# Designing an antibody Fv against a Flavobacterium membrane-binding protein

The target, a Flavobacterium membrane-binding protein (its residues carry no prefix): MKKYIMIAAVLISSVVMAQNKQPKLEAVGDMVKVTYLHDNGQVQQQGYYKNGKLEGQWVSFDDKGNKVAVAEYNNGQKVGTWLHWNEAAISQVSYSNNRIASVRNIKKDNLVNVD

The starting Fv (heavy chain H: and light chain L:, each numbered sequentially): VH: QVQLVQSGAEVKKPGSSVKVSCKASGGTLSGYRTSWVRQAPGQGLEWMGWIFPVAGNTNYAQKFQGRVIITADESSNTAYMELNSLKSEDTAVYYCAKELVGDPGDIFGLNGGPFDIWGQGTMVTVSS VL: DIVLTQTPLSLPVSLGDQASISCRSSQSLVDEFGFNGLHWYLQKPGQSPKLLIYKASNRFSGVPDRFSGSGSGTDFTLKISRVEAEDLGVYFCSQAYDEDSITFGAGTKLELK

Co-folded model of the target and the binder:
């Protein structure tokens, strides 16, 4: 609890003092939600830390707000299905505790429903 | 824009320690990795380690393991690098550098990113 | 540790020349998504290093388009299409593919003949 209170206080102080886009930190239950911003103020990346480790879903966006990546962590380990959007395709990599289980490239014309 | 301002030059005797500061302005250090990189006179660049305050972890280059301590004080928005048991070979300019976060093309922006902002450097001279 | 070998170590040029600098890695720097953890920096005399190219081929903000990066895996090239006076200095490649053991090439000094 003290760690989350200090992080929230630092976030509030940094936002008030800085004119550049700084990471926003927010306590959410037993996790810290982190939001990284592009120079234009739009969300660049967002996700969670738990006990100082990457946790849950992480999402990244280009500077126009389009989703460019989705990742999943458990206790700092890569897990689940990771997606990266490029102009022509979606790259899909599945992990089991940092190990690559499968790799697929899905052309956008042939897009398959993911999850 | 984040700026990194380092402490001034130091002259040290062999066997002593040095602690160099790196104060960030225009942004917080908490959300990104800060590395320390040194450059001996006329030589190349040598990475020493990083700190990532939001994750609460550090990592040190094997060469400096046991001699370097990297810390951060989030209340003053300052990172520190302490190098112990100084030798003449440690005479160098010491830089702090911020990892670029959230670059296009990264799945996650925190892995494999470059150093986009560098401090001005701190000369540390180790001589008897 | 991943060793980066730069060639040449010294590159004398005339202004307006095309310049090409090589960086070879002791192991592949490409990840499962096709990204290369290879970056290029310029250190001008008396200054801190400055980022030029990241992830092998992406120009950093404000870097002139006469700079280009190419390559994948183990072999990487930085090219300057027309060298200007402000381009003189030492060029370093760096890998952060292994973020627990970041390394640099020895540098290439771009200097006037």
């Amino acid at each position: 609890m003290k760690k989350y209170i200090m992080i929230a206080a630092v976030l509030i102080s940094s936002v008030v003092m800085a004119q550049n886009k700084q990471p926003k930190l927010e306590a959410v239950g037993d996790m810290v939600k982190v939001t990284y911003l592009h120079d234009n103020g739009q969300v660049q990346q967002q996700g969670y830390y738990k006990n100082g480790k990457l946790e849950g879903q992480w999402v990244s966006f280009d500077d126009k707000g389009n989703k460019v990546a989705v990742a999943e962590y458990n206790n700092g380990q890569k897990v689940g299905t990771w997606l990266h959007w490029n102009e022509a395709a979606i790259s899909q990599v599945s992990y089991s505790n940092n190990r690559i289980a499968s790799v697929r490239n899905i052309k956008k014309d042939n897009l398959v429903n993911v999850d | 824009q984040v700026q990194l301002v380092q402490s001034g030059a130091e002259v040290k005797k062999p066997g002593s320690s040095v602690k160099v500061s790196c104060k960030a302005s225009g942004g917080t250090l908490s959300g990104y990795r800060t590395s320390w990189v040194r450059q001996a006179p006329g030589q190349g660049l040598e990475w020493m380690g990083w700190i990532f305050p939001v994750a609460g972890n550090t990592n040190y280059a094997q060469k400096f393991q046991g001699r370097v301590i990297i810390t951060a004080d989030e209340s003053s928005n300052t990172a520190y690098m302490e190098l112990n048991s100084l030798k003449s070979e440690d005479t160098a300019v010491y830089y702090c550098a911020k990892e670029l976060v959230g670059d296009p093309g990264d799945i996650f922006g925190l892995n494999g990113g470059p150093f986009d902002i560098w401090g001005q450097g701190t000369m540390v001279t180790v001589s008897s | 540790d991943i060793v980066l070998t730069q060639t040449p170590l010294s590159l004398p040029v005339s202004l307006g020349d095309q310049a090409s600098i090589s960086c070879r890695s002791s192991q592949s720097l490409v990840d499962e998504f096709g990204f290369n953890g290879l970056h290029w920096y310029l250190q001008k005399p008396g200054q801190s290093p400055k980022l030029l190219i990241y992830k092998a081929s992406n120009r950093f903000s404000g870097v002139p388009d006469r700079f280009s990066g190419s390559g994948s895996g183990t072999d990487f090239t930085l090219k300057i299409s027309r060298v200007e006076a402000e381009d003189l200095g030492v060029y370093f490649c760096s890998q952060a593919y292994d973020e627990d053991s970041i390394t640099f090439g020895a540098g290439t000094k771009l200097e006037l003949k």

Every structure and binding outcome here is a prediction, with no experimental measurement behind it.

## CDR-H2 and CDR-H3

Trial 1. Does the variant with H:V54I and H:G109P bind more or less avidly than the starting design? Prediction: less avidly.

In the starting design, H:Val54 in CDR-H2 rests against Tyr49, and H:Gly109 in CDR-H3 grazes Gln45. The variant cannot be placed reliably, so either the larger isoleucine or proline's rigid backbone could be responsible.

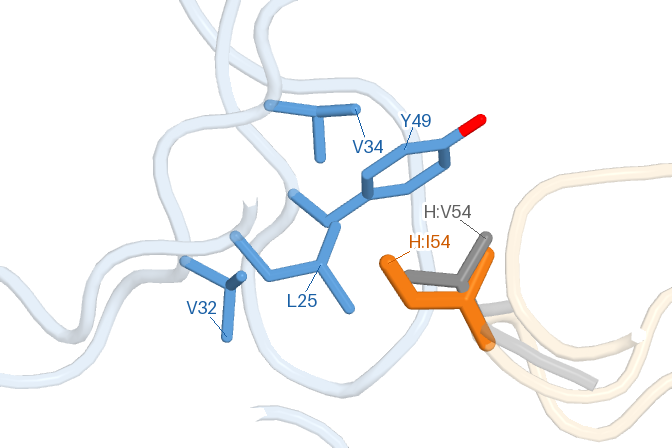
H:V54I near Leu25, Val32, Val34 and Tyr49, with the old side chain gray, the new one orange and target residues blue. Dashes in these pictures mark polar contacts in a single prediction; a bond that most other predictions lack is treated as absent in the text.

Trial 2. Judge H:I107L: does binding drop? Prediction: no, it holds about steady.

Both isomers pack from CDR-H3 against Ala69 and Trp82, suggesting that this patch accepts either branching pattern. The starting design remains the incumbent, the best so far.

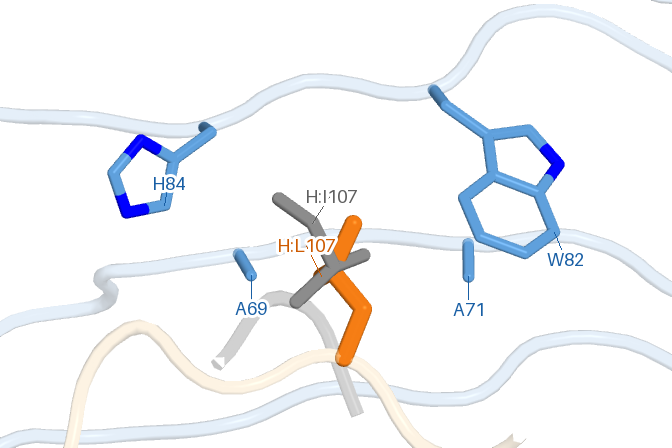
H:I107L beside Ala69, Ala71, Trp82 and His84.

Trial 3. How does H:V54K look for binding? Prediction: poor; binding deteriorates.

Valine's contact with Tyr49 gives way to an uncertain pose. A charged amine is plausibly costly to tuck against a largely nonpolar surface.

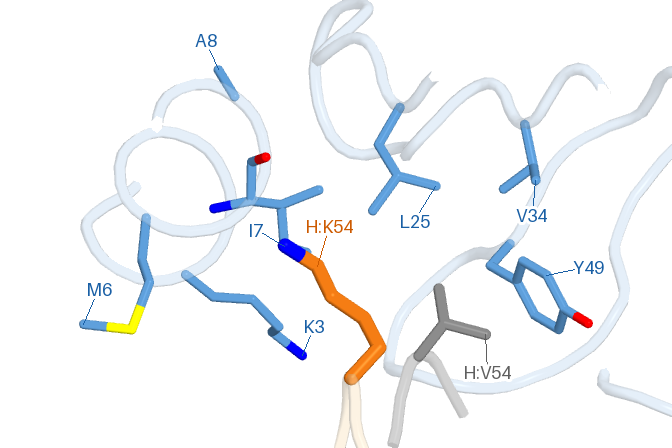
H:V54K laid onto the earlier pose, with Leu25, Val34 and Tyr49 among the residues drawn.

Trial 4. If we make H:V54F and H:F108V, do we lose affinity? Prediction: no, we gain a great deal.

The pose shifts. H:Phe54 trades Tyr49 for Leu25, Glu26, Ala27 and Val32. In CDR-H3, where H:Phe108 only brushed Tyr73, valine packs on Trp58 and hydrogen-bonds to Tyr73 through its backbone. H:Thr28 also reaches Gln22, while H:Arg33 and H:Trp50 engage Gly52. Perhaps the new ring covers more nonpolar surface while the smaller valine lets its loop settle. Both swaps enter the incumbent.

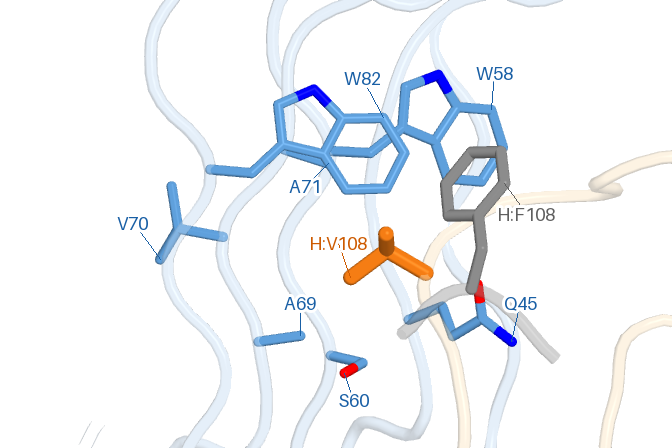
H:F108V among Gln45, Trp58, Ser60, Ala69 and Trp82.

Trial 5. Does H:F54G bind more or less avidly than the incumbent? Prediction: far less avidly.

Glycine has no side chain to lay across Leu25, Glu26, Ala27 and Val32, and no dependable pose emerges. This lone swap suggests that the ring anchors the new arrangement.

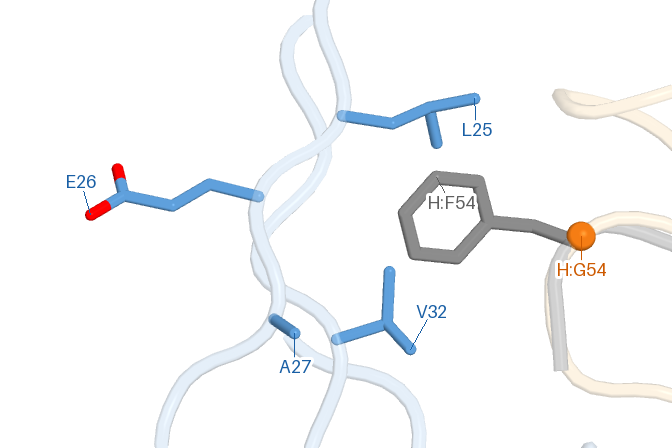
H:F54G laid onto the earlier pose, beside Leu25, Glu26, Ala27 and Val32.

## Across the heavy-chain loops

Trial 6. Judge H:G31A with H:G105A: does binding drop? Prediction: yes, steeply.

The backbone of H:Gly31 in CDR-H1 hydrogen-bonds to Tyr36, while H:Gly105 in CDR-H3 skims Phe61 and Val68. With both alanines the pose is unresolved. A methyl group can crowd a neighbor or disfavor a turn, but this pair cannot tell us which site objects.

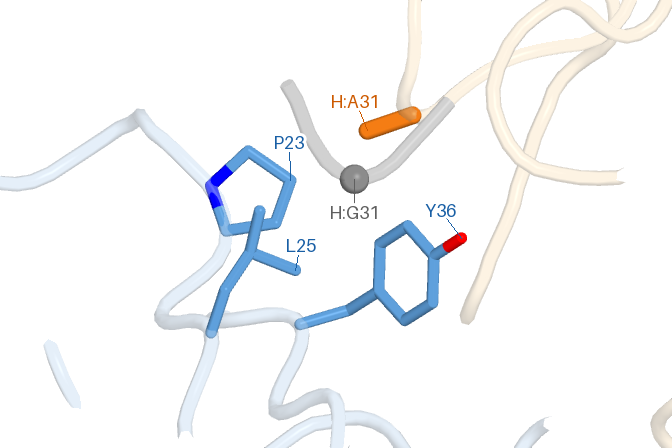
H:G31A near Pro23, Leu25 and Tyr36.

Trial 7. How do H:F54M and H:L110G look for binding? Prediction: very poor; binding deteriorates sharply.

A flexible chain replaces the ring beside Leu25 and Val32, and CDR-H3 gives up the leucine that packs against the target's Leu54. Either change could explain why the variant finds no reliable placement.

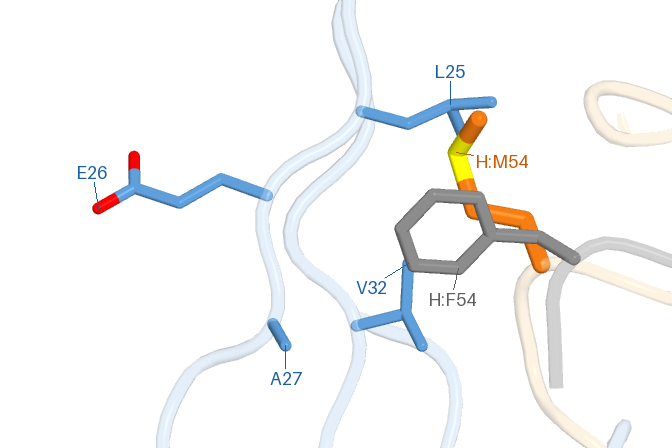
H:F54M laid onto the earlier pose, near Leu25, Glu26, Ala27 and Val32.

Trial 8. If we make H:F54M with H:V101L, do we lose affinity? Prediction: yes, it falls a long way.

H:Val101 in CDR-H3 packs on Tyr36, where leucine may be too long, and the pose is again uncertain. Methionine appears in two setbacks, which casts suspicion on it without isolating it.

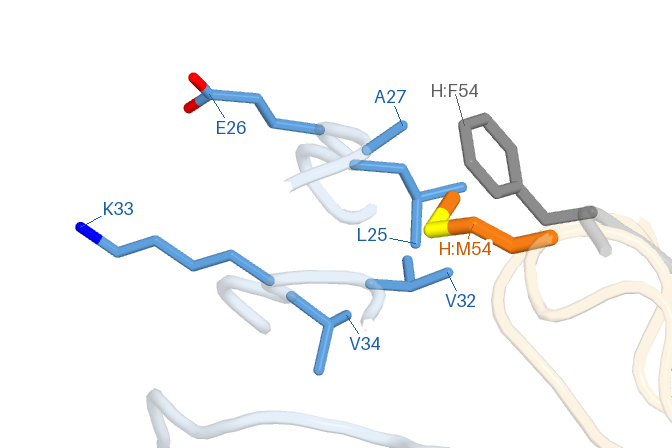
H:F54M laid onto the earlier pose, with Leu25, Val32, Lys33 and Val34 among its neighbors.

Trial 9. Does H:S30V bind more or less avidly than the incumbent? Prediction: about equally avidly.

Serine and valine alike only graze Leu25, although H:Thr28 picks up Pro23. This edge of CDR-H1 seems too exposed to reward a hydrophobic group, and the swap is left behind.

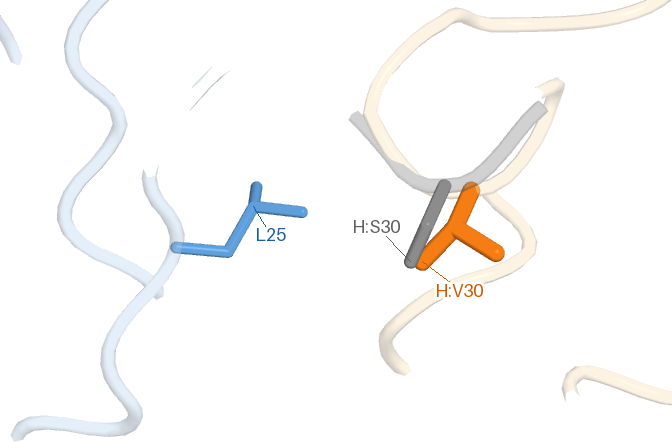
H:S30V next to Leu25.

Trial 10. Judge H:F52L with H:L110Q: does binding drop? Prediction: no, it climbs.

In CDR-H2, H:Phe52 touches Val32, Tyr49 and Gly52; leucine keeps only Tyr49. The pose shifts, H:Phe54 gains Val34 and Tyr49, and H:Thr28 moves from Gln22 to Pro23, while H:Arg33 and H:Trp50 release Gly52. H:Gln110 leaves the target's Leu54 to pack on Trp82 and hydrogen-bond to His84. Extra room for the ring, the new polar contact, or both may help. The pair joins the incumbent.

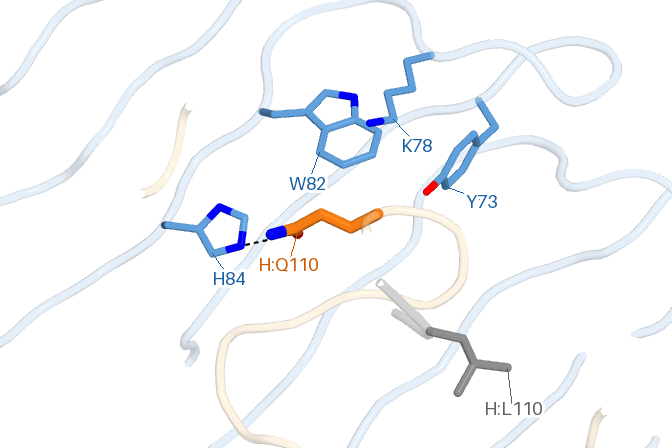
H:L110Q near Tyr73, Lys78, Trp82 and His84, with the old binder laid onto the new pose.

## CDR-H3, CDR-L1 and CDR-H2

Trial 11. How do H:G109R and L:F33S look for binding? Prediction: unremarkable, with binding about unchanged.

Where glycine made only glancing contact, H:Arg109 packs on the target's Tyr49, Leu54 and Trp58, hydrogen-bonds to Tyr49, and makes backbone hydrogen bonds to Gln45 and Tyr73. In CDR-L1, serine exchanges the ring's packing on Trp82, His84, Ser91 and Val93 for a hydrogen bond to Tyr95. The pose shifts, costing H:Phe54 its contacts with Val34 and Tyr49. Gains and losses may cancel, and the incumbent stays.

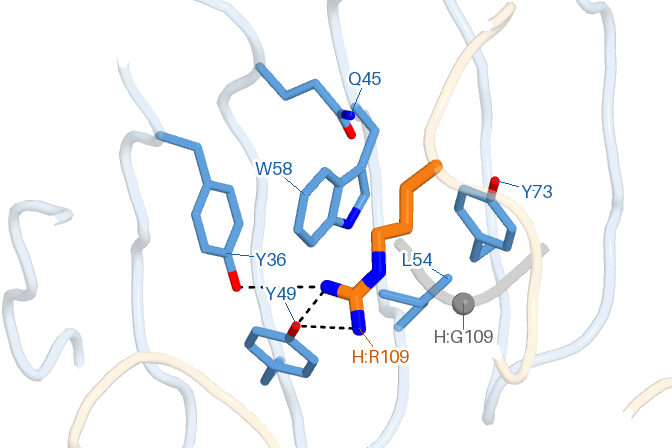
H:G109R among Gln45, Tyr49, Leu54, Trp58 and Tyr73, with the old binder laid onto the new pose.

Trial 12. If we make H:G102R, do we lose affinity? Prediction: yes, affinity falls.

A light touch on Gln44 becomes a backbone hydrogen bond, but H:Ile107 loses Ser60, H:Gln110 loses His84 and H:Thr28 loses Pro23. Fitting arginine into CDR-H3 apparently disturbs more than it adds.

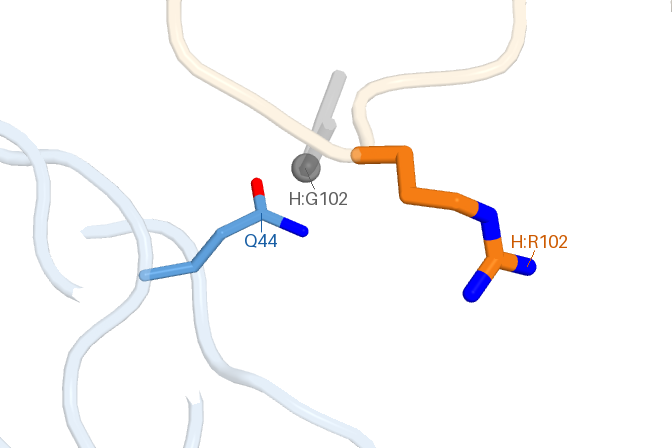
H:G102R beside Gln44.

Trial 13. Does the variant with H:F54K and L:E32S bind more or less avidly than the incumbent? Prediction: far less avidly.

Lysine keeps Val32 and Tyr49 but loses Leu25 and Val34, and neighboring CDR-H2 contacts vanish as the pose shifts. L:Glu32 packs on Val93, Tyr95 and Ile100 and hydrogen-bonds to Tyr95; serine reaches only Val93. Both sites lose contacts, so either could account for the fall.

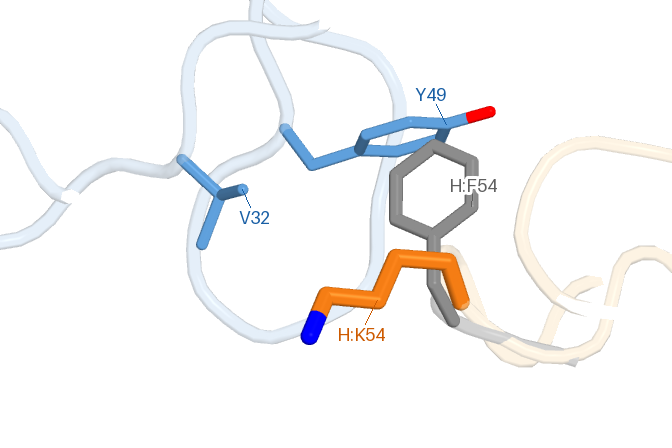
H:F54K near Val32 and Tyr49, with the old binder laid onto the new pose.

Trial 14. Judge H:N57Q with H:D103E: does binding drop? Prediction: yes, heavily.

H:Asn57 in CDR-H2 hydrogen-bonds to the backbone of Gly52, and H:Asp103 in CDR-H3 brushes Gln44. Each swap adds one methylene, and no trustworthy pose remains. The longer amide might overshoot its partner, though the swaps cannot be separated.

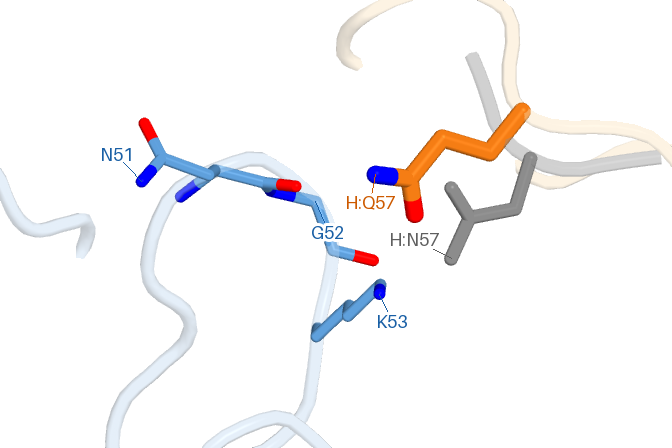
H:N57Q laid onto the earlier pose, by Asn51, Gly52 and Lys53.

## CDR-H1 and the neighboring loops

Trial 15. How does H:G31A look on its own? Prediction: promising; binding improves.

Alanine keeps the backbone hydrogen bond to Tyr36 and adds packing on Pro23 and Tyr36. Its methyl seems to fill a small gap, outweighing the loss of H:Thr28's contact with Pro23 and H:Gln110's bond to His84. It joins the incumbent. This points toward H:G105A as the trouble in trial 6, although the surrounding design has since changed.

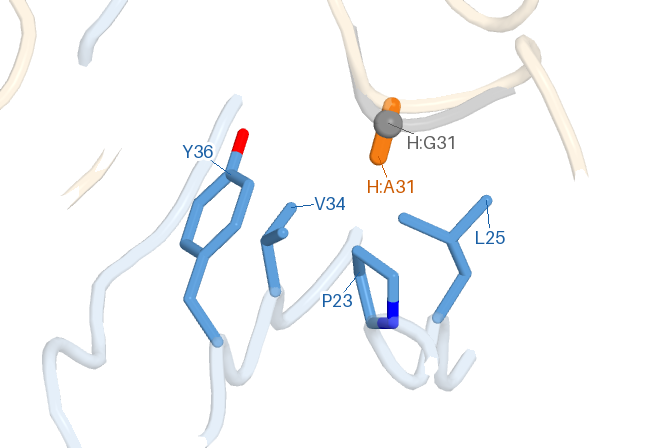
H:G31A among Pro23, Leu25, Val34 and Tyr36.

Trial 16. If we make H:F54I and H:Q110Y, do we lose affinity? Prediction: yes, it falls sharply.

Isoleucine retains Leu25 and Tyr49 but misses Val32 and Val34. H:Gln110, now hydrogen-bonded to Lys78 and packed on Trp82, becomes a tyrosine that scarcely reaches Lys78. The hydrogen bonds from H:Asn57 to Gly52 and H:Val108 to Tyr73 also disappear. Both replacements appear to fit less well, so neither alone takes the blame.

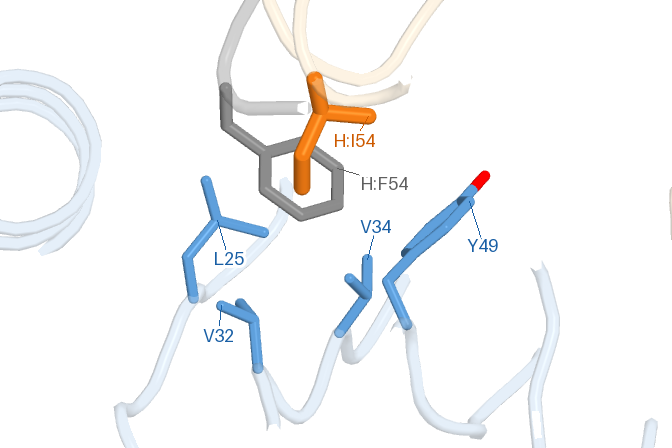
H:F54I beside Leu25, Val32, Val34 and Tyr49.

## The whole interface

The best design comes from trial 15. It carries H:G31A, H:F52L, H:V54F, H:F108V and H:L110Q, and is predicted to bind far better than the start.

Its sequence: VH: QVQLVQSGAEVKKPGSSVKVSCKASGGTLSAYRTSWVRQAPGQGLEWMGWILPFAGNTNYAQKFQGRVIITADESSNTAYMELNSLKSEDTAVYYCAKELVGDPGDIVGQNGGPFDIWGQGTMVTVSS VL: DIVLTQTPLSLPVSLGDQASISCRSSQSLVDEFGFNGLHWYLQKPGQSPKLLIYKASNRFSGVPDRFSGSGSGTDFTLKISRVEAEDLGVYFCSQAYDEDSITFGAGTKLELK

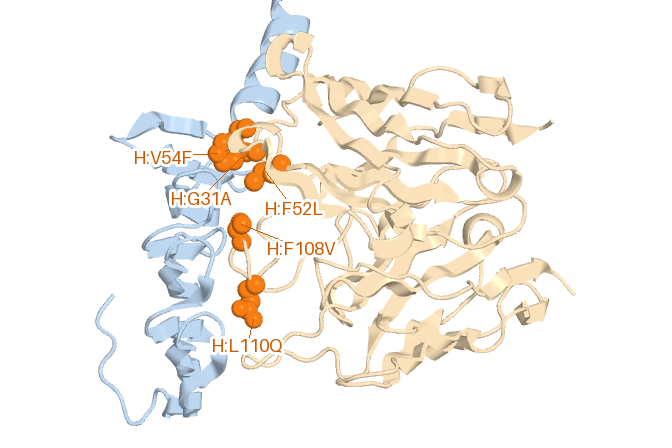
The final complex, with the target pale blue, the binder pale orange and side chains that differ from the start as orange spheres.

What does this target want? The predictions favor an aromatic ring at H:54, spanning Leu25, Val32, Val34 and Tyr49, and a small methyl at H:31 against Pro23 and Tyr36. They favor aliphatic side chains in CDR-H3, with valine at H:108 against Trp58 and isoleucine or leucine at H:107 by Ala69. Leucine at H:52 and glutamine at H:110, reaching Lys78 and Trp82, are supported as a pair. The best model also keeps H:Asn57 bonded to Gly52, H:Val101 on Tyr36, and L:Glu32 and L:Phe33 over the patch around Trp82, Val93 and Tyr95.

The predictions disfavor glycine or lysine at H:54 and arginine at H:102. Less firmly, since these swaps come only in pairs, they warn against methionine or isoleucine at H:54, a side chain at H:105, and lengthening H:Asn57 or H:Asp103.